# Side-chain changes in a minibinder for a Desulfovibrio prenyltransferase

The target is a prenyltransferase from Desulfovibrio.

Target sequence: MERDGKDIPLVTDLDGTLVAGDTLVEGVKDLLARRPWMCCVLPFWVARGRRFFKKQLAPWSAAACLRMPLNASVADLLGEAARTGRRVCLATAAYEEVAEAMRVRLPLFDAVFATTSAVNLKGGHKARFLSEMFGRGGFDYFGDSTADLPVWAEARKAYVIGDAALAERVRSLNPEVMCIVPRWTQEPYGVS

Starting binder: SLEEEQKEKFESLSPEERRRVLKIILLAARGDFRRARRELGKLSPRYRRFIREFARRNGIRLR

Predicted complex (target, then binder):
Amino acid sequence: MERDGKDIPLVTDLDGTLVAGDTLVEGVKDLLARRPWMCCVLPFWVARGRRFFKKQLAPWSAAACLRMPLNASVADLLGEAARTGRRVCLATAAYEEVAEAMRVRLPLFDAVFATTSAVNLKGGHKARFLSEMFGRGGFDYFGDSTADLPVWAEARKAYVIGDAALAERVRSLNPEVMCIVPRWTQEPYGVS
Amino acid sequence: SLEEEQKEKFESLSPEERRRVLKIILLAARGDFRRARRELGKLSPRYRRFIREFARRNGIRLR
Repeated sequence: MERDGKDIPLVTDLDGTLVAGDTLVEGVKDLLARRPWMCCVLPFWVARGRRFFKKQLAPWSAAACLRMPLNASVADLLGEAARTGRRVCLATAAYEEVAEAMRVRLPLFDAVFATTSAVNLKGGHKARFLSEMFGRGGFDYFGDSTADLPVWAEARKAYVIGDAALAERVRSLNPEVMCIVPRWTQEPYGVS
Repeated sequence: SLEEEQKEKFESLSPEERRRVLKIILLAARGDFRRARRELGKLSPRYRRFIREFARRNGIRLR
């Protein structure tokens, strides 16, 4: 029995893929702009580990996520997939509150998977999680950095944002690779 | 006020300590927690005692 791509979930990363830049960096910048003295506390949050640090920054990162430019190239593809009944998911190393902010902003996701106090959903952890959830080669994946290499290796189709050289590296891991030129926009993007 | 107290404590740091604190934050924000923790280990015992006391007084969890 032959399958087209309609049964294969389309999974996107957040930072650098769906939004312009890094929600954690923008969250830190916003916190320090409003409360500069908090720079004394942040190193202690760093000492508690990346999951704790991301958790403490999550309200600020979530607010940034609501206002950061979207990648229309990716958002359009996700919207088309959602309109045709294809599953669309977000899988991000950002803390879960940030992922929920994106779900609210762009209400086309069937599921969001994010970093929690129990797991940092990045690199090999993300790759293993998605493979266990959907099967090896059972999902298509949008990413933008070398942290996504383990995930692209497990994906059916690999979408690489904005970096032709990285896309060529990915080709050795996954011949079903495409480089996508980002289109950053400030306009509210919905299913319009 | 709590905000004023926090500002005074920040200003009590040496220029070297302030530079190191910002470096730690920058590294962590970029996802480089290994280097950030290495730099954190170079902070003086005076700084570490200072921040532990500050956090205790303000209900900020550090560990």

None of these binders has been made or tested, so every structure and binding outcome is a computed prediction.

## 1. Phe10 to Met, Ile25 to Phe, Ile51 to Met

In the starting binder, Phe10 touches target Trp37, Cys39 and Cys40. Binder Ile25 meets target Cys39, Leu42 and Pro43, while Ile51 rests on target Cys40 and Phe44.

The calculation strongly disfavors this variant and finds no reliable binding arrangement. A ring at position 25 may crowd the interface, but any of the changes could be responsible. The start remains the working design.

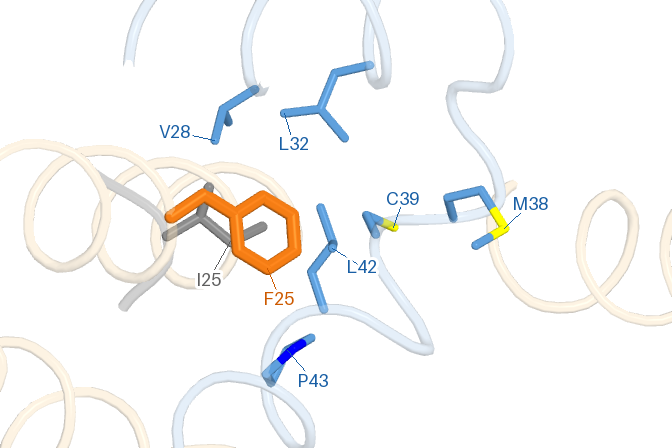
Ile25 to Phe near target Cys39, Leu42 and Pro43, with the old side chain gray, the new one orange and target residues blue. Dashes in these pictures mark polar contacts in a single prediction; the discussion ignores those that don't recur across predictions.

## 2. Ile51 to Tyr

Ile51, in the binder's fourth helix, lies against target Cys40 and Phe44. With tyrosine there, the binder is predicted to bind more tightly, and this becomes the working design.

Tyr51 keeps only the Phe44 contact, where pairing aromatic rings may help. Binder Gln6, Lys9 and Phe10 gain contacts with target Val41, Cys40 and Pro36, respectively. Gln6 loses its hydrogen bond to target Trp37, and binder Phe54 leaves Val41.

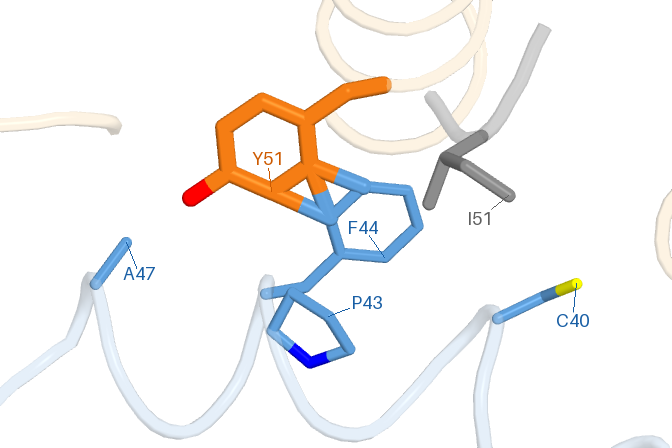
Ile51 to Tyr beside target Cys40 and Phe44.

## 3. Lys7 to Trp, Ala29 to Ile, Tyr47 to Leu

Lys7 touches target Trp37, Ala29 touches target Val25, and Tyr47 hydrogen-bonds to the backbone of target Cys40. By the model, the variant is much less likely to bind, and its placement is uncertain. Leucine's side chain cannot make that hydrogen bond, and isoleucine may be too bulky at position 29.

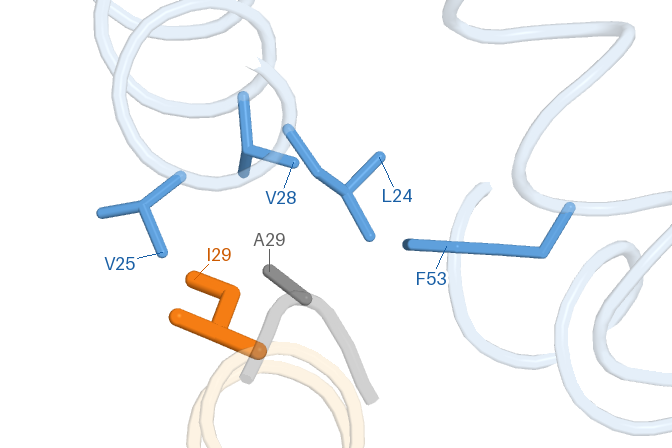
Ala29 to Ile near target Val25 and Val28.

## 4. Phe10 to Val

From the binder's first helix, Phe10 spans target Pro36, Trp37, Cys39 and Cys40. The change is expected to reduce affinity.

Valine misses Pro36, and target Cys40 loses both its contact with binder Leu13 and its hydrogen bond from binder Tyr47. The smaller side chain probably underfills this nonpolar patch.

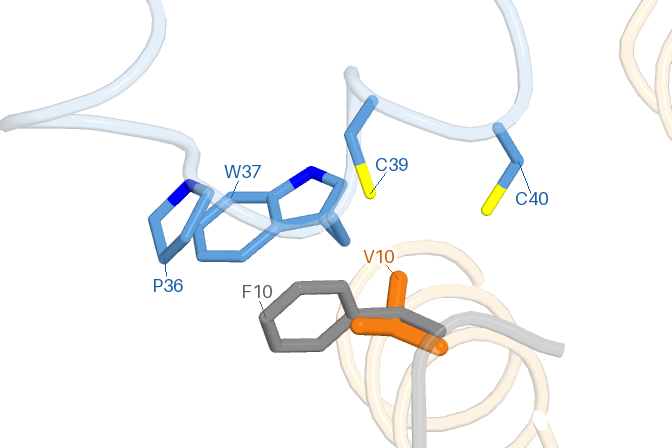
Phe10 to Val against target Pro36, Trp37, Cys39 and Cys40.

## 5. Phe33 to Val

Phe33, in the binder's third helix, nestles among target Val46, Gly49, Arg50 and Phe53. The modelled interaction gets much weaker with valine.

Val33 reaches only Arg50, and binder Ile24 loses Val46. Glycine has no side chain, so Gly49 probably leaves a hollow that a ring can fill and valine cannot.

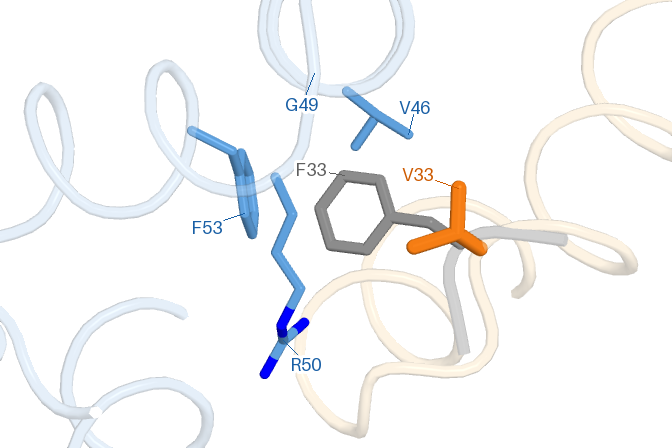
Phe33 to Val among target Val46, Gly49, Arg50 and Phe53.

## 6. Phe33 to Asp

The same ring, which touches positively charged Arg50 on the target, now gives way to an acid. This variant is predicted to bind far more weakly.

Asp33 forms a salt bridge with Arg50 but gives up the ring's other contacts. A charge pair apparently cannot repay the loss of buried nonpolar surface.

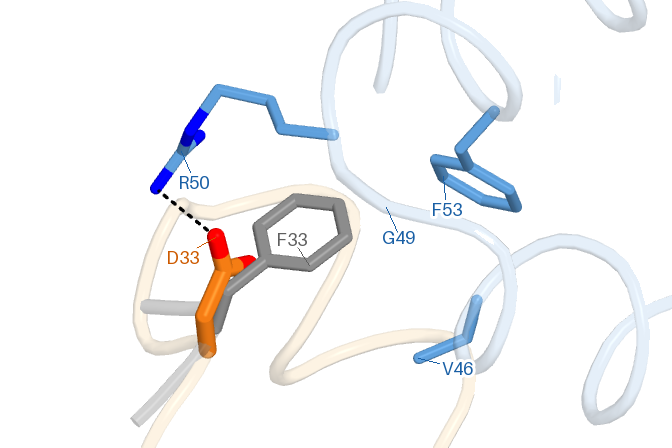
Phe33 to Asp beside target Val46, Arg50 and Phe53.

## 7. Leu13 to Trp, Tyr51 to Trp, Arg63 to Ile

Leu13 touches target Cys40, Tyr51 touches target Phe44, and the binder's terminal Arg63 has no lasting partner. Together, the changes are heavily disfavored by the calculation.

Both tryptophans keep the old contacts, Trp13 adds target Cys39, and Ile63 stays free. The contacts do not explain the drop.

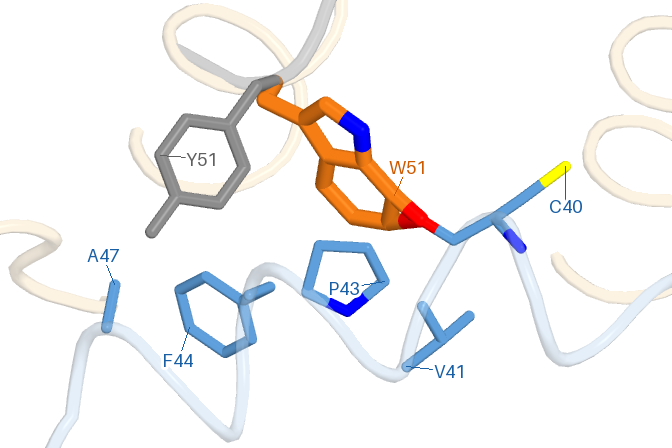
Tyr51 to Trp near target Cys40 and Phe44.

## 8. Lys9 to Ala, Ile25 to Leu, Ala29 to Pro

Lys9 leans on target Cys40. In the binder's second helix, Ile25 meets target Leu32, Cys39, Leu42 and Pro43, and Ala29 meets target Val25.

Predicted affinity falls sharply, and no dependable complex emerges. Proline is a plausible culprit because it lacks the backbone hydrogen that helices use for bonding, though its effect is not isolated.

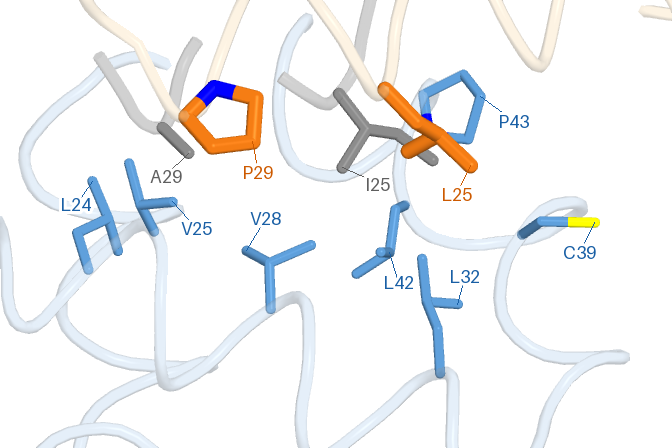
Ile25 to Leu and Ala29 to Pro facing target Val25, Leu32 and Leu42.

## 9. Arg30 to Leu, Leu40 to Ile, Phe54 to Tyr

Arg30 grazes target Val25, Leu40 covers target Pro43, Val46 and Ala47, and binder Phe54 has no consistent contact. Predicted binding is essentially unchanged, so the working design stays.

Leu30 still only brushes Val25, Ile40 keeps Val46 and Ala47, and Tyr54 remains unengaged. Peripheral changes and a conservative swap seem tolerable here.

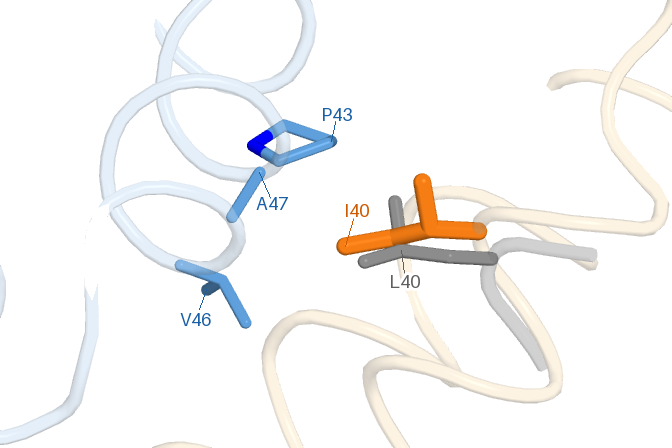
Leu40 to Ile over target Pro43, Val46 and Ala47.

## 10. Phe50 to Asn, Tyr51 to Ala, Arg63 to Lys

Of these binder residues, only Tyr51 steadily touches the target, at Phe44. The modelled interaction gets weaker.

Ala51 still meets Phe44, Asn50 finds no partner, and Lys63 makes a backbone hydrogen bond to target Arg48. Removing the rings may cost more than that bond returns.

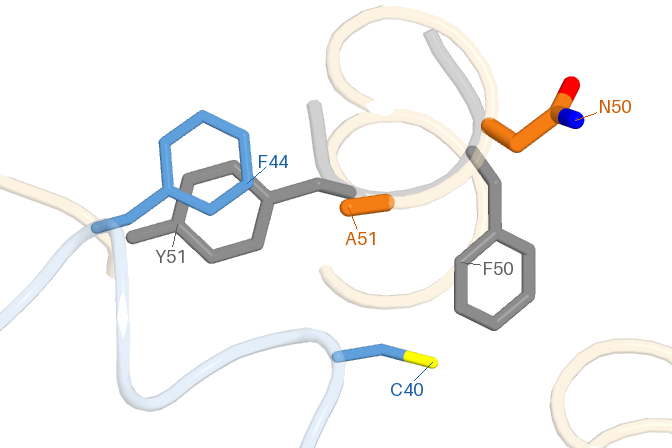
Tyr51 to Ala and Phe50 to Asn near target Cys40 and Phe44, with the old binder overlaid on the new pose.

## 11. Lys9 to Met, Ala28 to Asp, Phe33 to Asp

Lys9 contacts target Cys40, while binder Ala28 and Phe33 share target Val46 and Phe53. The model rates this variant far less likely to bind and cannot place it with confidence. Asp33 is already damaging alone, and another charge against this greasy patch probably adds to the cost.

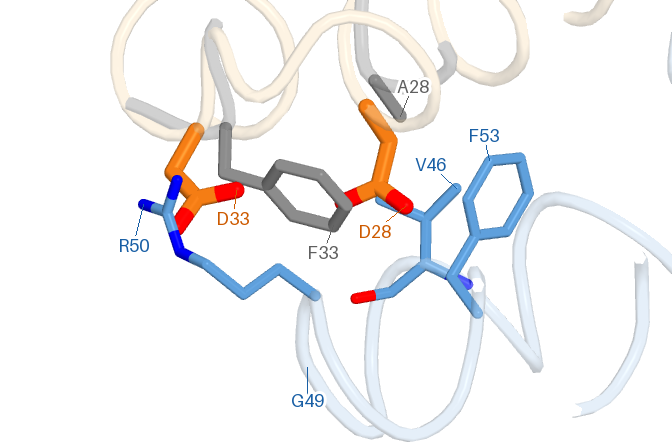
Phe33 to Asp and Ala28 to Asp near target Val46 and Phe53, with the variant overlaid on the earlier pose.

## 12. Arg30 to Val, Phe33 to Tyr, Ala36 to Phe

Arg30 and Ala36 skim target Val25 and Val46, respectively, while Phe33 fills the site around target Gly49. These changes are expected to reduce affinity greatly.

Val30 stays marginal and Phe36 settles on target Pro43 and Val46, but Tyr33 loses target Gly49 and Phe53. The hydroxyl may suit the site poorly, or the new ring at position 36 may displace its neighbors.

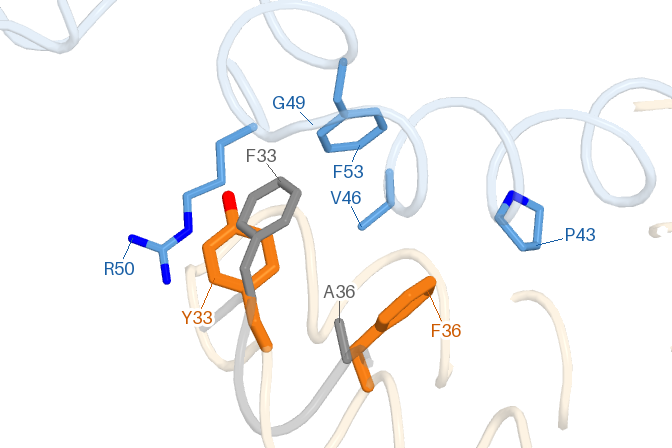
Phe33 to Tyr and Ala36 to Phe beside target Pro43, Val46 and Arg50.

## 13. Phe10 to Ile, Arg30 to Tyr, Tyr51 to Phe

Phe10 covers the target patch from Pro36 to Cys40, Arg30 just reaches target Val25, and Tyr51 meets target Phe44. The variant is predicted to bind more weakly.

Tyr30 rests on Val25 and Phe51 keeps Phe44, but Ile10 loses Pro36 and Cys40. The resemblance to variant 4 suggests, without proving, that position 10 is responsible.

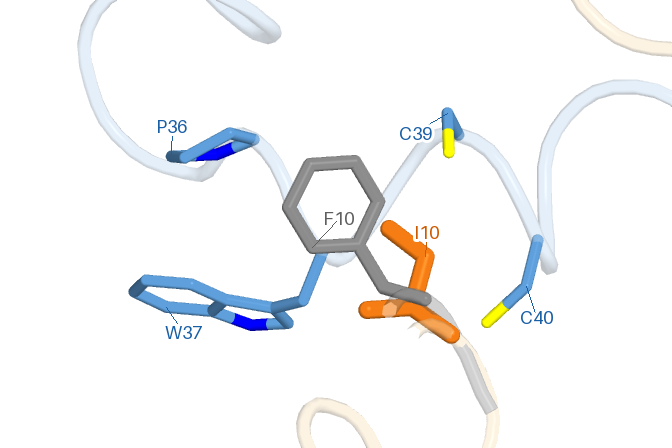
Phe10 to Ile against target Pro36, Trp37, Cys39 and Cys40.

## 14. Gln6 to Ala, Leu22 to Ala, Phe50 to Trp

Gln6 touches target Trp37 and Val41, Leu22 grazes target Leu32 and Cys39, and binder Phe50 has no stable partner. The modelled interaction gets much stronger, and all three changes join Tyr51 in the working design.

Ala6 keeps Trp37, Ala22 sits clear, and Trp50 reaches target Cys40. Binder Leu43 and Phe54 also engage target Phe44 and Val41, respectively. The larger ring may extend the interface while the trimmed side chains let it settle, but no single change can be credited.

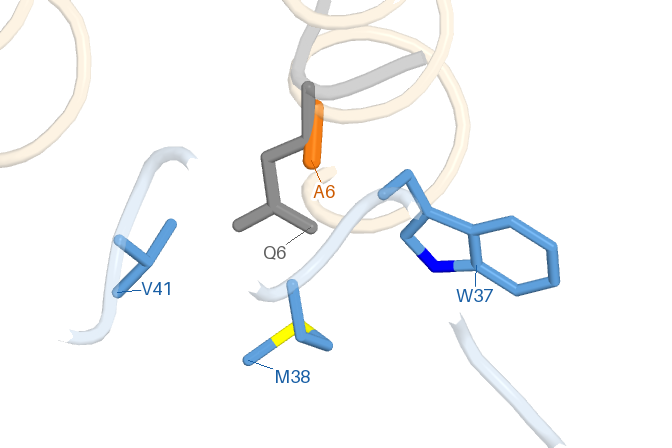
Gln6 to Ala beside target Trp37 and Val41.

## 15. Phe54 to Ile

Binder Phe54 now rests on target Val41. The calculation shows no clear preference, so phenylalanine stays.

Ile54 loses that contact, while binder Glu3 gains a salt bridge to target Arg35 and a hydrogen bond to target Trp37. These may compensate, or the ring may contribute little.

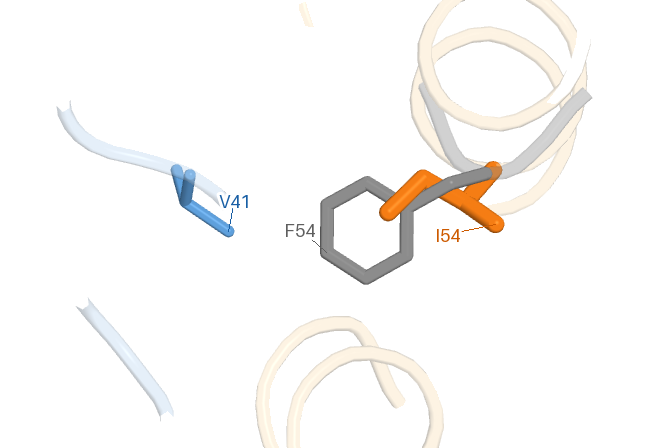
Phe54 to Ile near target Val41.

## 16. Phe10 to Tyr, Glu17 to Asp, Phe33 to Tyr

Phe10 and Phe33 occupy their patches around target Trp37 and Gly49, while binder Glu17 makes no regular contact. By the model, binding becomes much less likely.

The binder shifts, and its Ile24 loses target Pro43 and Val46. Tyr10 loses target Cys40, Asp17 stays free, and Tyr33 trades its packing for a hydrogen bond to target Arg50. As in variant 12, a hydroxyl at position 33 is a likely problem.

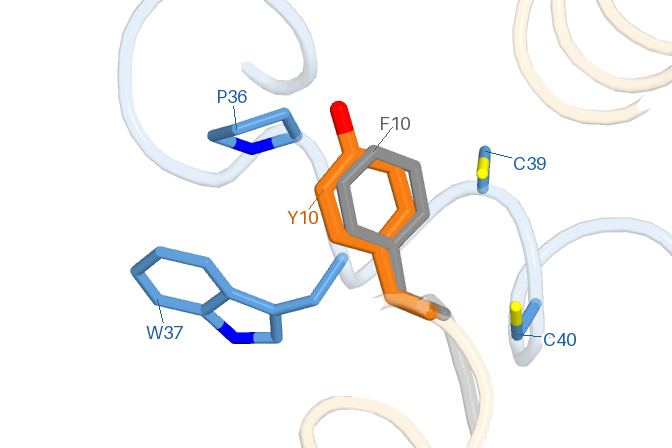
Phe10 to Tyr against target Pro36, Trp37, Cys39 and Cys40.

## What the predictions favor

The best design is variant 14, carrying Gln6 to Ala, Leu22 to Ala, Phe50 to Trp and Ile51 to Tyr. It is predicted to bind far more tightly than the start, with a confidently modelled interface.

Final binder: SLEEEAKEKFESLSPEERRRVAKIILLAARGDFRRARRELGKLSPRYRRWYREFARRNGIRLR

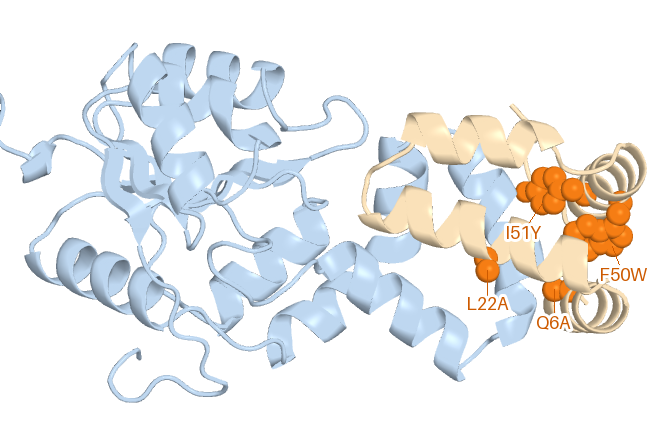
The final complex, with the target pale blue, the binder pale orange and side chains that differ from the start as orange spheres.

The predictions favor broad nonpolar coverage of the target's helical surface from Pro36 to Phe53. The clearest preferences are for phenylalanine at binder position 33, over target Val46, Gly49, Arg50 and Phe53, and at position 10, over target Pro36, Trp37, Cys39 and Cys40.

Binder Val21, Ile24, Ile25 and Leu40 supply aliphatic packing around target Pro43, with small alanines at positions 28 and 29, although none of these is varied alone. In the binder's fourth helix, Tyr47 hydrogen-bonds to the target backbone, and tyrosine is favored over isoleucine at position 51, against target Phe44. Binder Trp50 is favored in combination with Ala6 and Ala22, while position 54 appears forgiving.

The calculations argue against shrinking either key phenylalanine and, less directly, against charge, bulk or proline at positions 28 and 29. They also disfavor giving up the packing at position 33 for a salt bridge or hydrogen bond to target Arg50.